The binder covered a patch of an unannotated protein from an unclassified Lentimonas, where the end of a short helix and the loop after it ran alongside a strand and several neighboring loops. The patch mixed exposed hydrophobic side chains with polar groups and open backbone.

Target sequence: MNHLPEEVTKAWEARNPLAVLTTVSKSGTPNTVYVSCYGLGKGKQIMICDIKFGQTLNNLKHGKPEVSFLFQAPNFGAYQLKGIPHYATDGEQFEQGKAFAKPEATVRGVLAIEVTAIYKGSENIQC

Starting 64-residue minibinder: ESFMQKASRALQRVLQESKSKKELKELQMKLYKELSKDATEEEKASLLENMLFVYENYDNIENQ

In silico complex, binder last:
Amino acid sequence: MNHLPEEVTKAWEARNPLAVLTTVSKSGTPNTVYVSCYGLGKGKQIMICDIKFGQTLNNLKHGKPEVSFLFQAPNFGAYQLKGIPHYATDGEQFEQGKAFAKPEATVRGVLAIEVTAIYKGSENIQC
Amino acid sequence: ESFMQKASRALQRVLQESKSKKELKELQMKLYKELSKDATEEEKASLLENMLFVYENYDNIENQ
């Protein structure tokens, strides 16, 4: 069961499926990319499949323990979900996230974002 | 299930299934025809907005 705030869940339901992921290198340099293969995990998690991450993967393995996920929806606006990244190549997290990909996709790993803060523009949404 | 919830889920599936920008456009056109039968004008506009954004950025997706 996902436990994101109701406003966020309603926007999620109407979202543009193309979302934005930002990761940060060890030296503090951001990398920002579009992602399409992702979904909601249990609790306050966003799960994202690594099919061909480049710099993103390097940042997840070696970079800062903070990432940002942004989605937008018509008539709701854009929502930034910040959190702690957890990357897995096997086990429950991997199997749960892999289910968001089509069966023939080669999923190398699954990023689970433990969401710790949500913003709509400058407004902090209590989560 | 609302129209936008169904449409968002279907568009994500179409995006993941497409193997080229050309195929994405073909699948989006088919999806639009199917979904617009039961859609208000506002819902059609929102769906088209999402479809256009996905199409314009298809080649920039890291985990396609």
């Amino acid at each position: 069961m996902n436990h994101l705030p109701e406003e966020v869940t309603k926007a999620w339901e109407a979202r543009n499926p193309l979302a934005v992921l930002t990761t940060v290198s060890k030296s503090g340099t951001p990398n920002t990319v579009y992602v399409s293969c992702y979904g909601l995990g249990k609790g306050k998690q966003i799960m994202i499949c690594d099919i061909k991450f480049g710099q993103t993967l390097n940042n997840l393995k070696h970079g800062k323990p903070e990432v940002s996920f942004l989605f937008q929806a018509p008539n709701f606006g854009a929502y930034q979900l910040k959190g702690i990244p957890h990357y897995a190549t096997d086990g429950e997290q991997f199997e749960q996230g892999k289910a968001f990909a089509k069966p023939e996709a080669t999923v190398r790993g699954v990023l689970a974002i433990e969401v710790t803060a949500i913003y709509k523009g400058s407004e902090n949404i209590q989560c | 299930e609302s129209f936008m919830q169904k449409a968002s889920r279907a568009l994500q599936r179409v995006l993941q299934e497409s193997k080229s920008k050309k195929e994405l456009k073909e699948l989006q056109m088919k999806l639009y025809k199917e979904l617009s039968k039961d859609a208000t004008e506002e819902e059609k506009a929102s769906l088209l907005e999402n479809m256009l954004f996905v199409y314009e950025n298809y080649d920039n997706i890291e985990n396609q």

All structures and binding outcomes here came from a prediction model, and none was measured. Each mutant was built on the incumbent, the best design so far, and its swaps were carried forward only if it outranked that design. Swaps always refer to the binder.

## Mutant 1: S8Y, N50S, E62K

Binder S8, in the first helix, hydrogen-bonded to the backbone of target R15, and N50, in the third, to target N16. E62, in the C-terminal tail, paired backbones with target Y34 and lay against V33 and F53. Our calculations indicated that these swaps strongly disfavored complex formation. No reliable pose emerged. Added bulk, a shortened side chain and a reversed charge were all plausible causes.

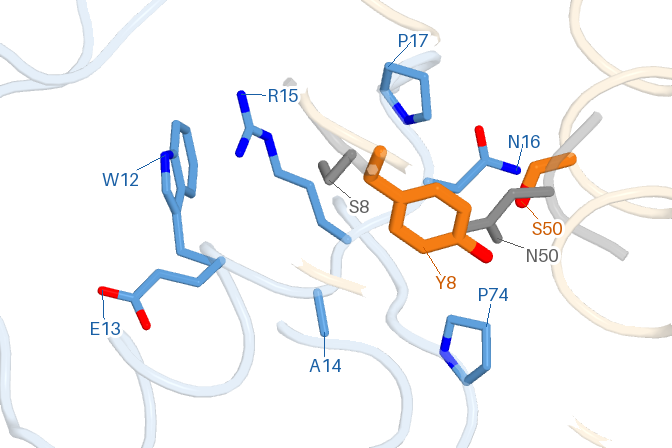
S8Y and N50S near target R15, N16 and P17, with old side chains gray, new ones orange and target residues blue. Each close-up shows one of several predicted models, with close polar atoms joined by dashes; the text goes by what most predictions agree on, which may be fewer bonds.

## Mutant 2: S8G, Q12L, V54L

Binder S8 bonded to target R15, as did Q12, which also reached the backbone of target S36 and Y38. Q12 and V54 both touched target P17. The model said the swaps severely weakened the interface, and it could not place the binder with confidence. Glycine and leucine lack hydrogen-bonding side chains, which may have left the first helix unanchored.

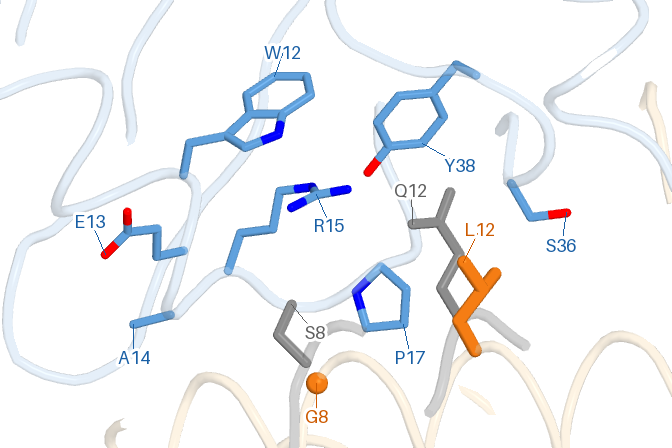
Q12L and S8G near target R15, P17, S36 and Y38.

## Mutant 3: Q5A

Binder Q5 rested on target E13, with a hydrogen bond between their backbones. By the model's reckoning, Q5A bound about as well as the incumbent, which stayed. Alanine still touched E13, although that bond disappeared, along with the one from binder Q16 to target S36. The long side chain seemed dispensable.

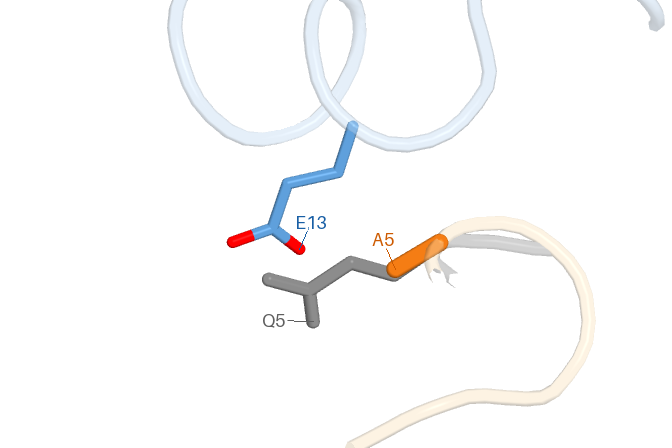
Q5A beside target E13.

## Mutant 4: S46F, N57F, N63W

Binder S46 touched target P74, and N57 touched target L18 and Y34. N63 hydrogen-bonded to the backbone of target S36, C37 and C49. Predicted affinity fell far below the incumbent's. F46 only grazed target N75, F57 retained just Y34, and W63 moved to target K52. The aromatic rings may have been too large to sit where the small polar residues had.

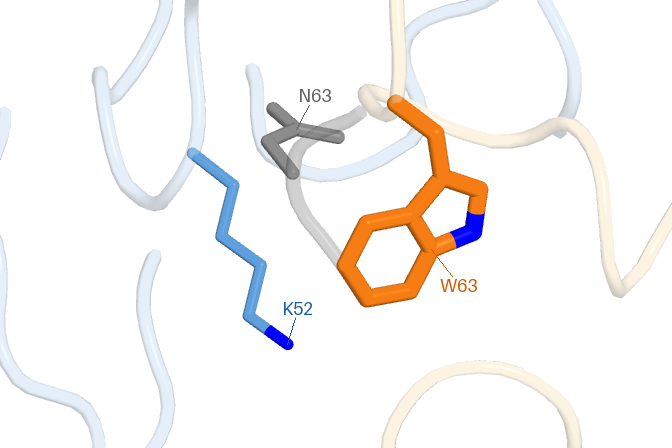
N63W beside target K52, with the old binder laid onto the new pose.

## Mutant 5: E17Q

Binder E17, in the first helix, only brushed target K102. The calculations indicated that E17Q was neutral toward complex formation. Glutamine stayed equally distant, suggesting that the opposite charges had contributed little.

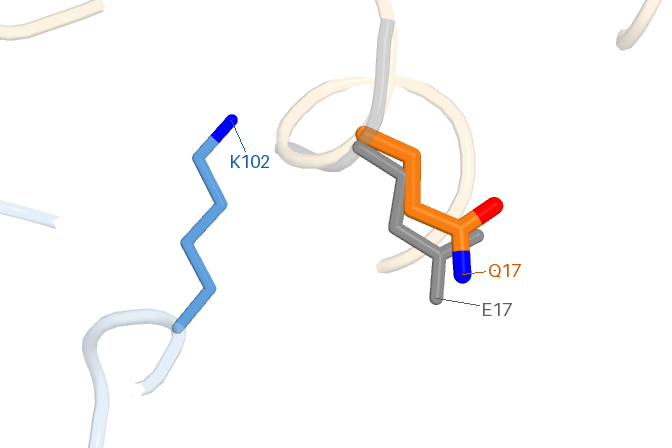
E17Q near target K102.

## Mutant 6: F53K

Binder F53, in the third helix, lay across target N16, L18 and Y34. The model said F53K left the interface about as strong as before. Lysine kept only N16, so the ring's hydrophobic contacts apparently mattered less than their appearance suggested.

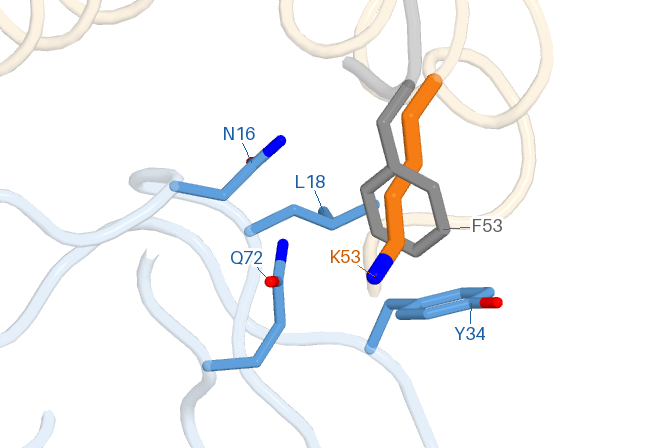
F53K among target N16, L18, Y34 and Q72.

## Mutant 7: F53I

The same binder phenylalanine, resting on target N16, L18 and Y34, became a branched aliphatic residue. By the model's reckoning, this variant matched the incumbent. Isoleucine also retained only N16. Since charged and hydrophobic replacements fared alike, the position looked permissive.

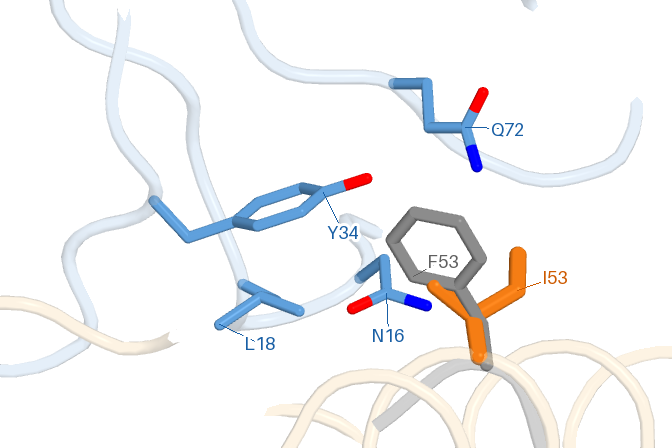
F53I among target N16, L18, Y34 and Q72.

## Mutant 8: N60Y

Binder N60, in the tail, leaned on target Y34. Predicted affinity showed no real departure from the incumbent. Tyrosine touched the same residue and found no new partner, which probably explained why its larger surface brought no benefit.

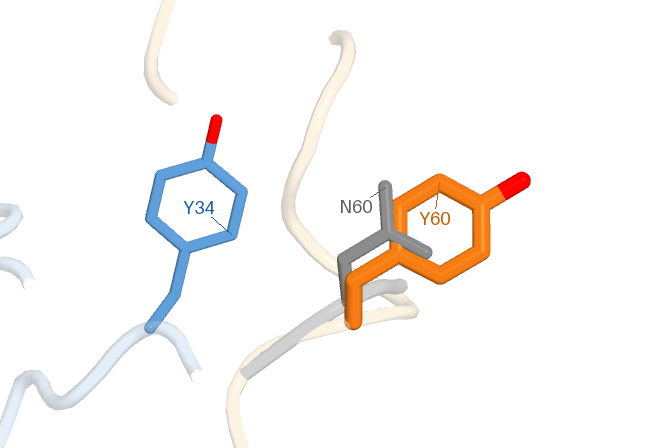
N60Y beside target Y34.

## Mutant 9: N63D

Binder N63 touched target V35 and C37 and hydrogen-bonded to the backbone of S36, C37 and C49. Our calculations indicated that N63D neither favored nor disfavored the complex. Aspartate gave up those contacts and merely skimmed target K52 and F53, while binder I61 and Q64 let go of target S36. The contacts did not explain why so much could be lost without cost.

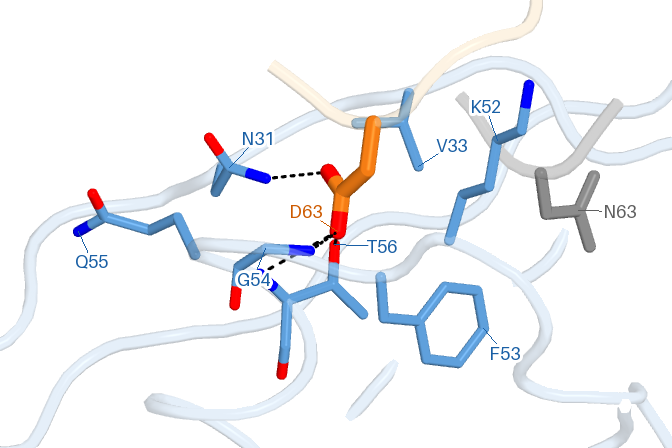
N63D near target K52 and F53, with the old binder laid onto the new pose.

## Mutant 10: Q5H, L11K, E42K

Binder Q5 touched target E13, L11 rested on target P17, and E42 hydrogen-bonded to target N75. The model said the swaps greatly weakened the interface. H5 and K11 kept their neighbors, but K42 lost the bond, and binder E49 left target P74. A charge against the nonpolar proline ring may have hurt, though no swap was isolated.

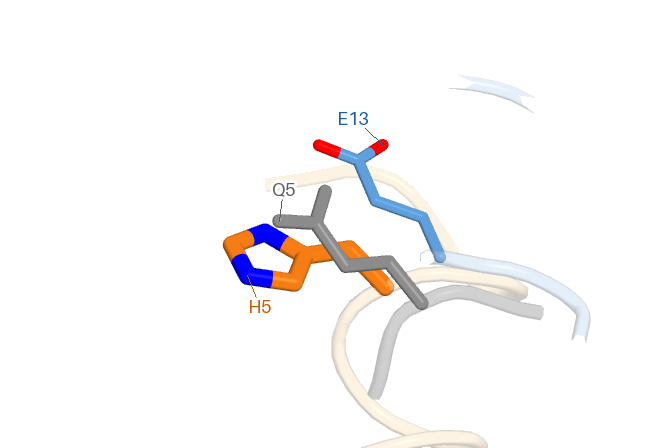
Q5H beside target E13.

## Mutant 11: L11A, Q12N, E62Q

Binder L11 and Q12 both touched target P17, and Q12 bonded to target R15, S36 and Y38. E62 paired with target Y34 and also bonded to G54 and T56. By the model's reckoning, this was a weaker binder than the incumbent. A11 still touched P17, while N12 kept R15 but no longer reached S36 or Y38. Q62 held Y34 and shifted to the backbone of target C49 and I51 through F53. Those new bonds perhaps failed to offset the shorter side chains in the helix.

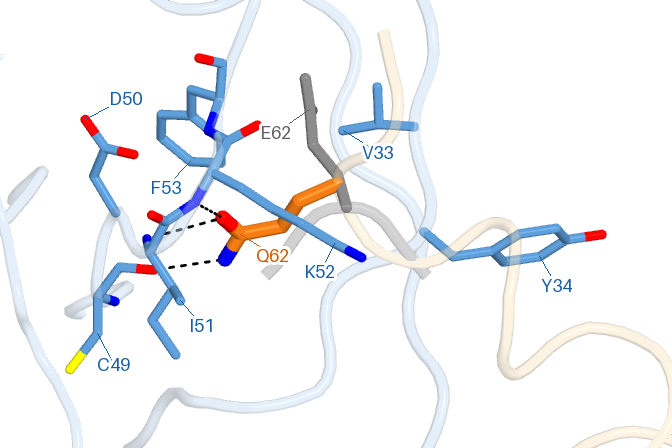
E62Q near target Y34, C49, I51, K52 and F53.

## Mutant 12: Q16H

Binder Q16, in the first helix, hydrogen-bonded to the backbone of target S36 and, through its own backbone, to target K102. Predicted affinity improved, and this mutant became the incumbent. Histidine dropped the S36 bond, kept the K102 bond and settled against that lysine. Elsewhere, binder S8 gained a bond to target E13, L15 reached target P17, and M4 moved from target A14 to P74. The ring probably suited the lysine's aliphatic stem and helped reseat the helix.

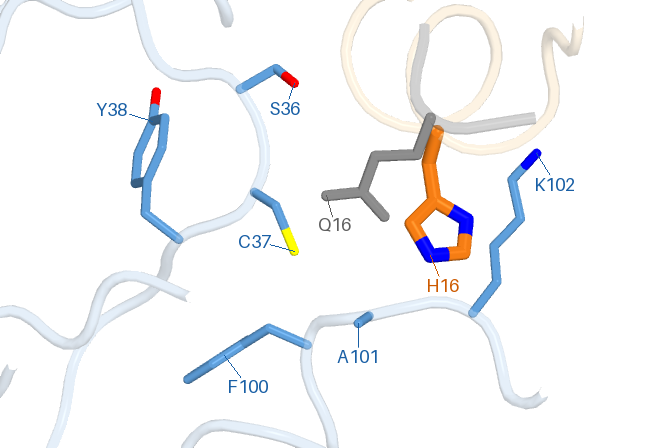
Q16H near target S36, F100, A101 and K102.

## Mutant 13: Q12R, N50D, V54I

Binder Q12 bonded to target R15, N50 bonded to target N16, and both Q12 and V54 touched target P17. The calculations indicated that the swaps favored complex formation, and all three joined Q16H in the new incumbent. R12 lay along R15 and P17, despite the like charge on R15. D50 preserved the bonds to N16, and I54 touched N16 as well as P17. Fuller packing around this loop was a likely reason, but no single swap could take the credit.

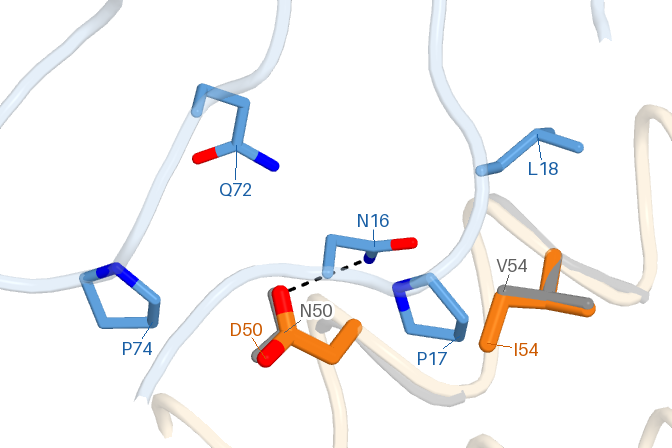
N50D and V54I near target N16, P17 and L18.

## Mutant 14: L11P, D50Q, I54L

Binder L11 and I54 rested on target P17, while I54 and the hydrogen-bonded D50 both touched target N16. The model said the swaps sharply weakened the interface. Q50 lost its bonds, L54 traded N16 for target L18, and binder S8 released target R15. P11 still touched P17, but proline lacks the amide hydrogen a helix needs and may have distorted this one.

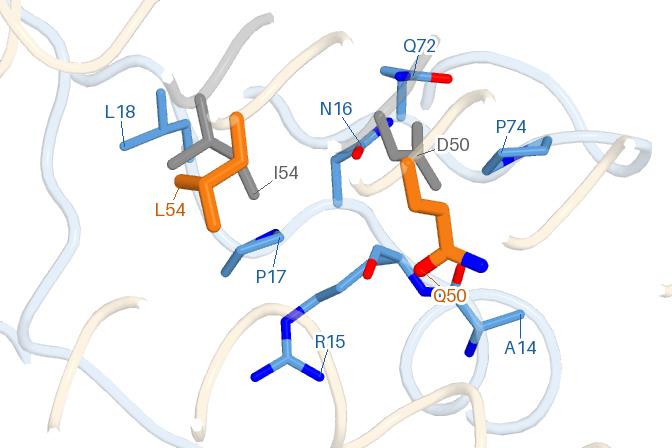
D50Q and I54L near target N16, P17, L18 and P74.

## Mutant 15: S8L, N57V, E62Q

Binder S8 bonded to the backbone of target E13 and R15, N57 touched target L18 and Y34, and E62 paired with Y34. By the model's reckoning, this variant bound far more weakly than the incumbent. L8 touched target R15, N16 and P74 without hydrogen bonds, and V57 scarcely reached L18. Q62 kept its contacts and added a backbone bond to target K52. Binder Q5 left target E13 and L11 left P17, suggesting that leucine had displaced the first helix.

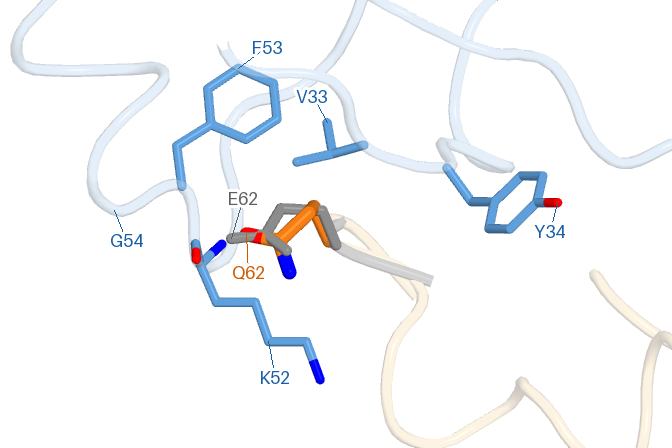
E62Q near target V33, Y34, K52 and F53.

## Mutant 16: S8Q, L11N, E62Y

Binder S8 bonded to target E13 and R15, L11 covered target P17, and E62 lay along target V33, Y34 and F53. Predicted affinity declined steeply. Q8 made neither of serine's bonds, N11 put a polar group on P17, and Y62 abandoned Y34 for target I51 and K52. Binder D50 also lost its bonds to target N16, so the damage seemed widespread.

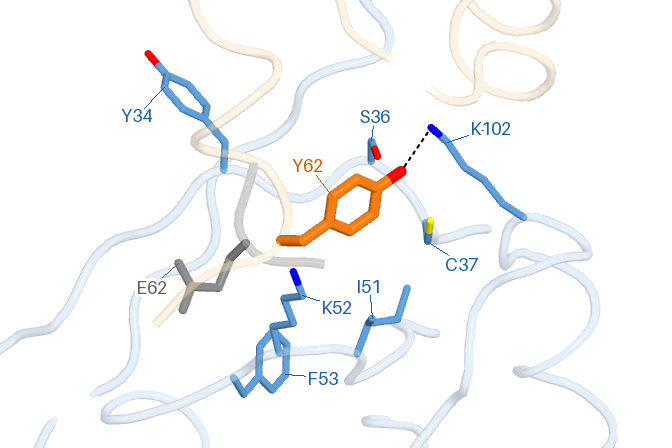
E62Y near target Y34, I51, K52 and F53.

## Mutant 17: N57A

Binder N57, late in the third helix, touched target L18 and Y34. Our calculations indicated that N57A was neutral, so it was not kept. Alanine retained Y34 alone, while binder H16, E62 and Q64 regained bonds to target K102, T56 and S36, respectively. The amide appeared unnecessary.

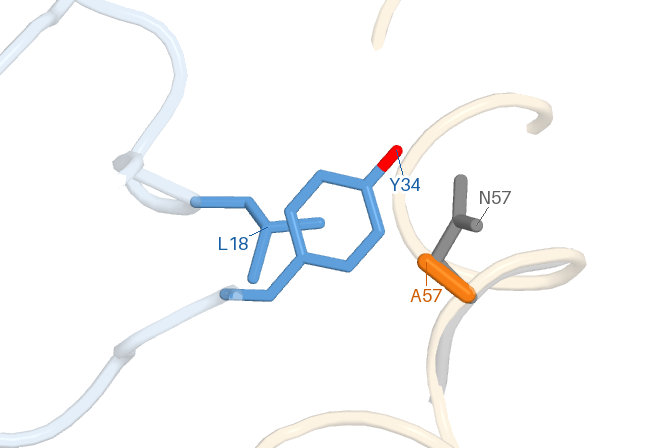
N57A beside target L18 and Y34.

## Mutant 18: Q5G, L11N, N57M

Binder Q5 bonded to target E13, L11 rested on target P17, and N57 touched target L18 and Y34. The model said the swaps badly weakened the interface, leaving no dependable pose. Positions 5 and 57 had each tolerated alanine, which cast suspicion on L11N, although glycine could also have loosened the helix and methionine was never tested alone.

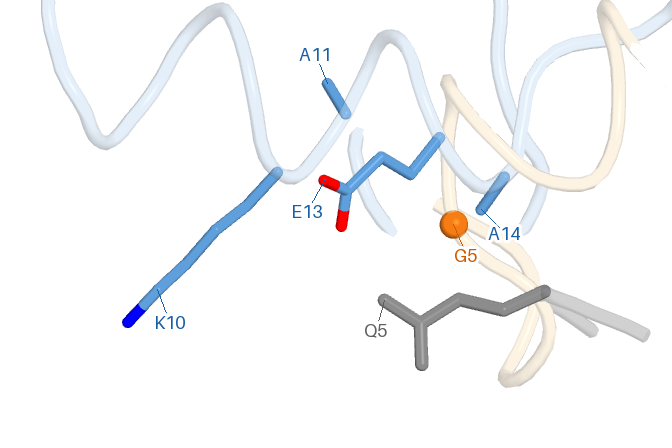
Q5G near target E13 and A14, with the variant laid onto the earlier design's pose.

## Mutant 19: R12K, Y58F, E62D

Binder R12 lay on target R15 and P17, Y58 grazed target K102, and E62 ran along target V33, Y34 and F53. By the model's reckoning, this variant was as good a binder as the incumbent, which remained. K12 kept P17 and stayed near R15, F58 made no lasting contact, and D62 retained glutamate's partners. Conserving both charges may have helped preserve the fit.

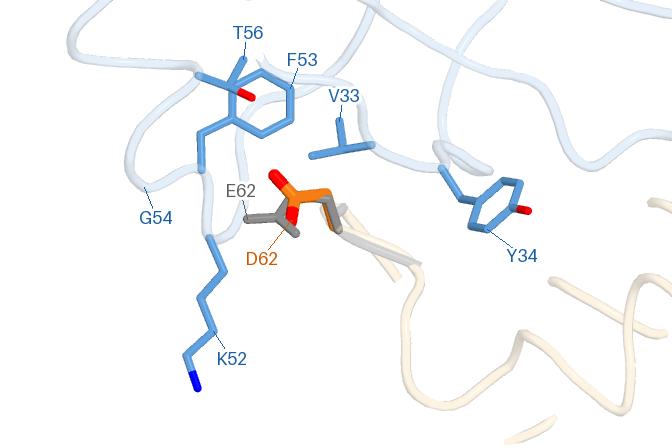
E62D near target V33, Y34 and F53.

## What the predictions favored

The best design was mutant 13, carrying Q12R, Q16H, N50D and V54I. It ranked far above the start, with a confidently predicted interface.

Final sequence: ESFMQKASRALRRVLHESKSKKELKELQMKLYKELSKDATEEEKASLLEDMLFIYENYDNIENQ

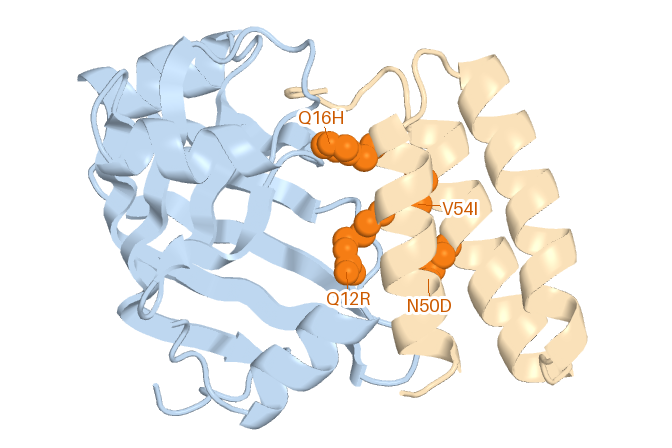
The final complex, with the target pale blue, the binder pale orange and the side chains changed from the start as orange spheres.

The predictions favored a close fit around the target loop from E13 to L18. On the binder, that meant a small hydrogen-bonding serine at 8, leucine at 11 and 15 against target P17, aspartate or asparagine at 50 for target N16, and isoleucine or valine at 54. Position 12 accepted arginine or lysine despite nearby target R15. Histidine at 16, against target A101 and K102 in the final model, was the only swap shown to help on its own.

In the tail, the predictions favored an acidic residue at 62, with its backbone paired to target Y34. Binder positions 5, 17, 53, 57, 60 and 63 tolerated the single swaps tried, without gaining from them.

The changes to avoid were replacing binder S8 or L11, removing the negative charge at 62, putting leucine at 54, and adding aromatic bulk at 46, 57 and 63 together. All of these were predicted to bind worse, but only within combined mutants, so their individual costs remained uncertain.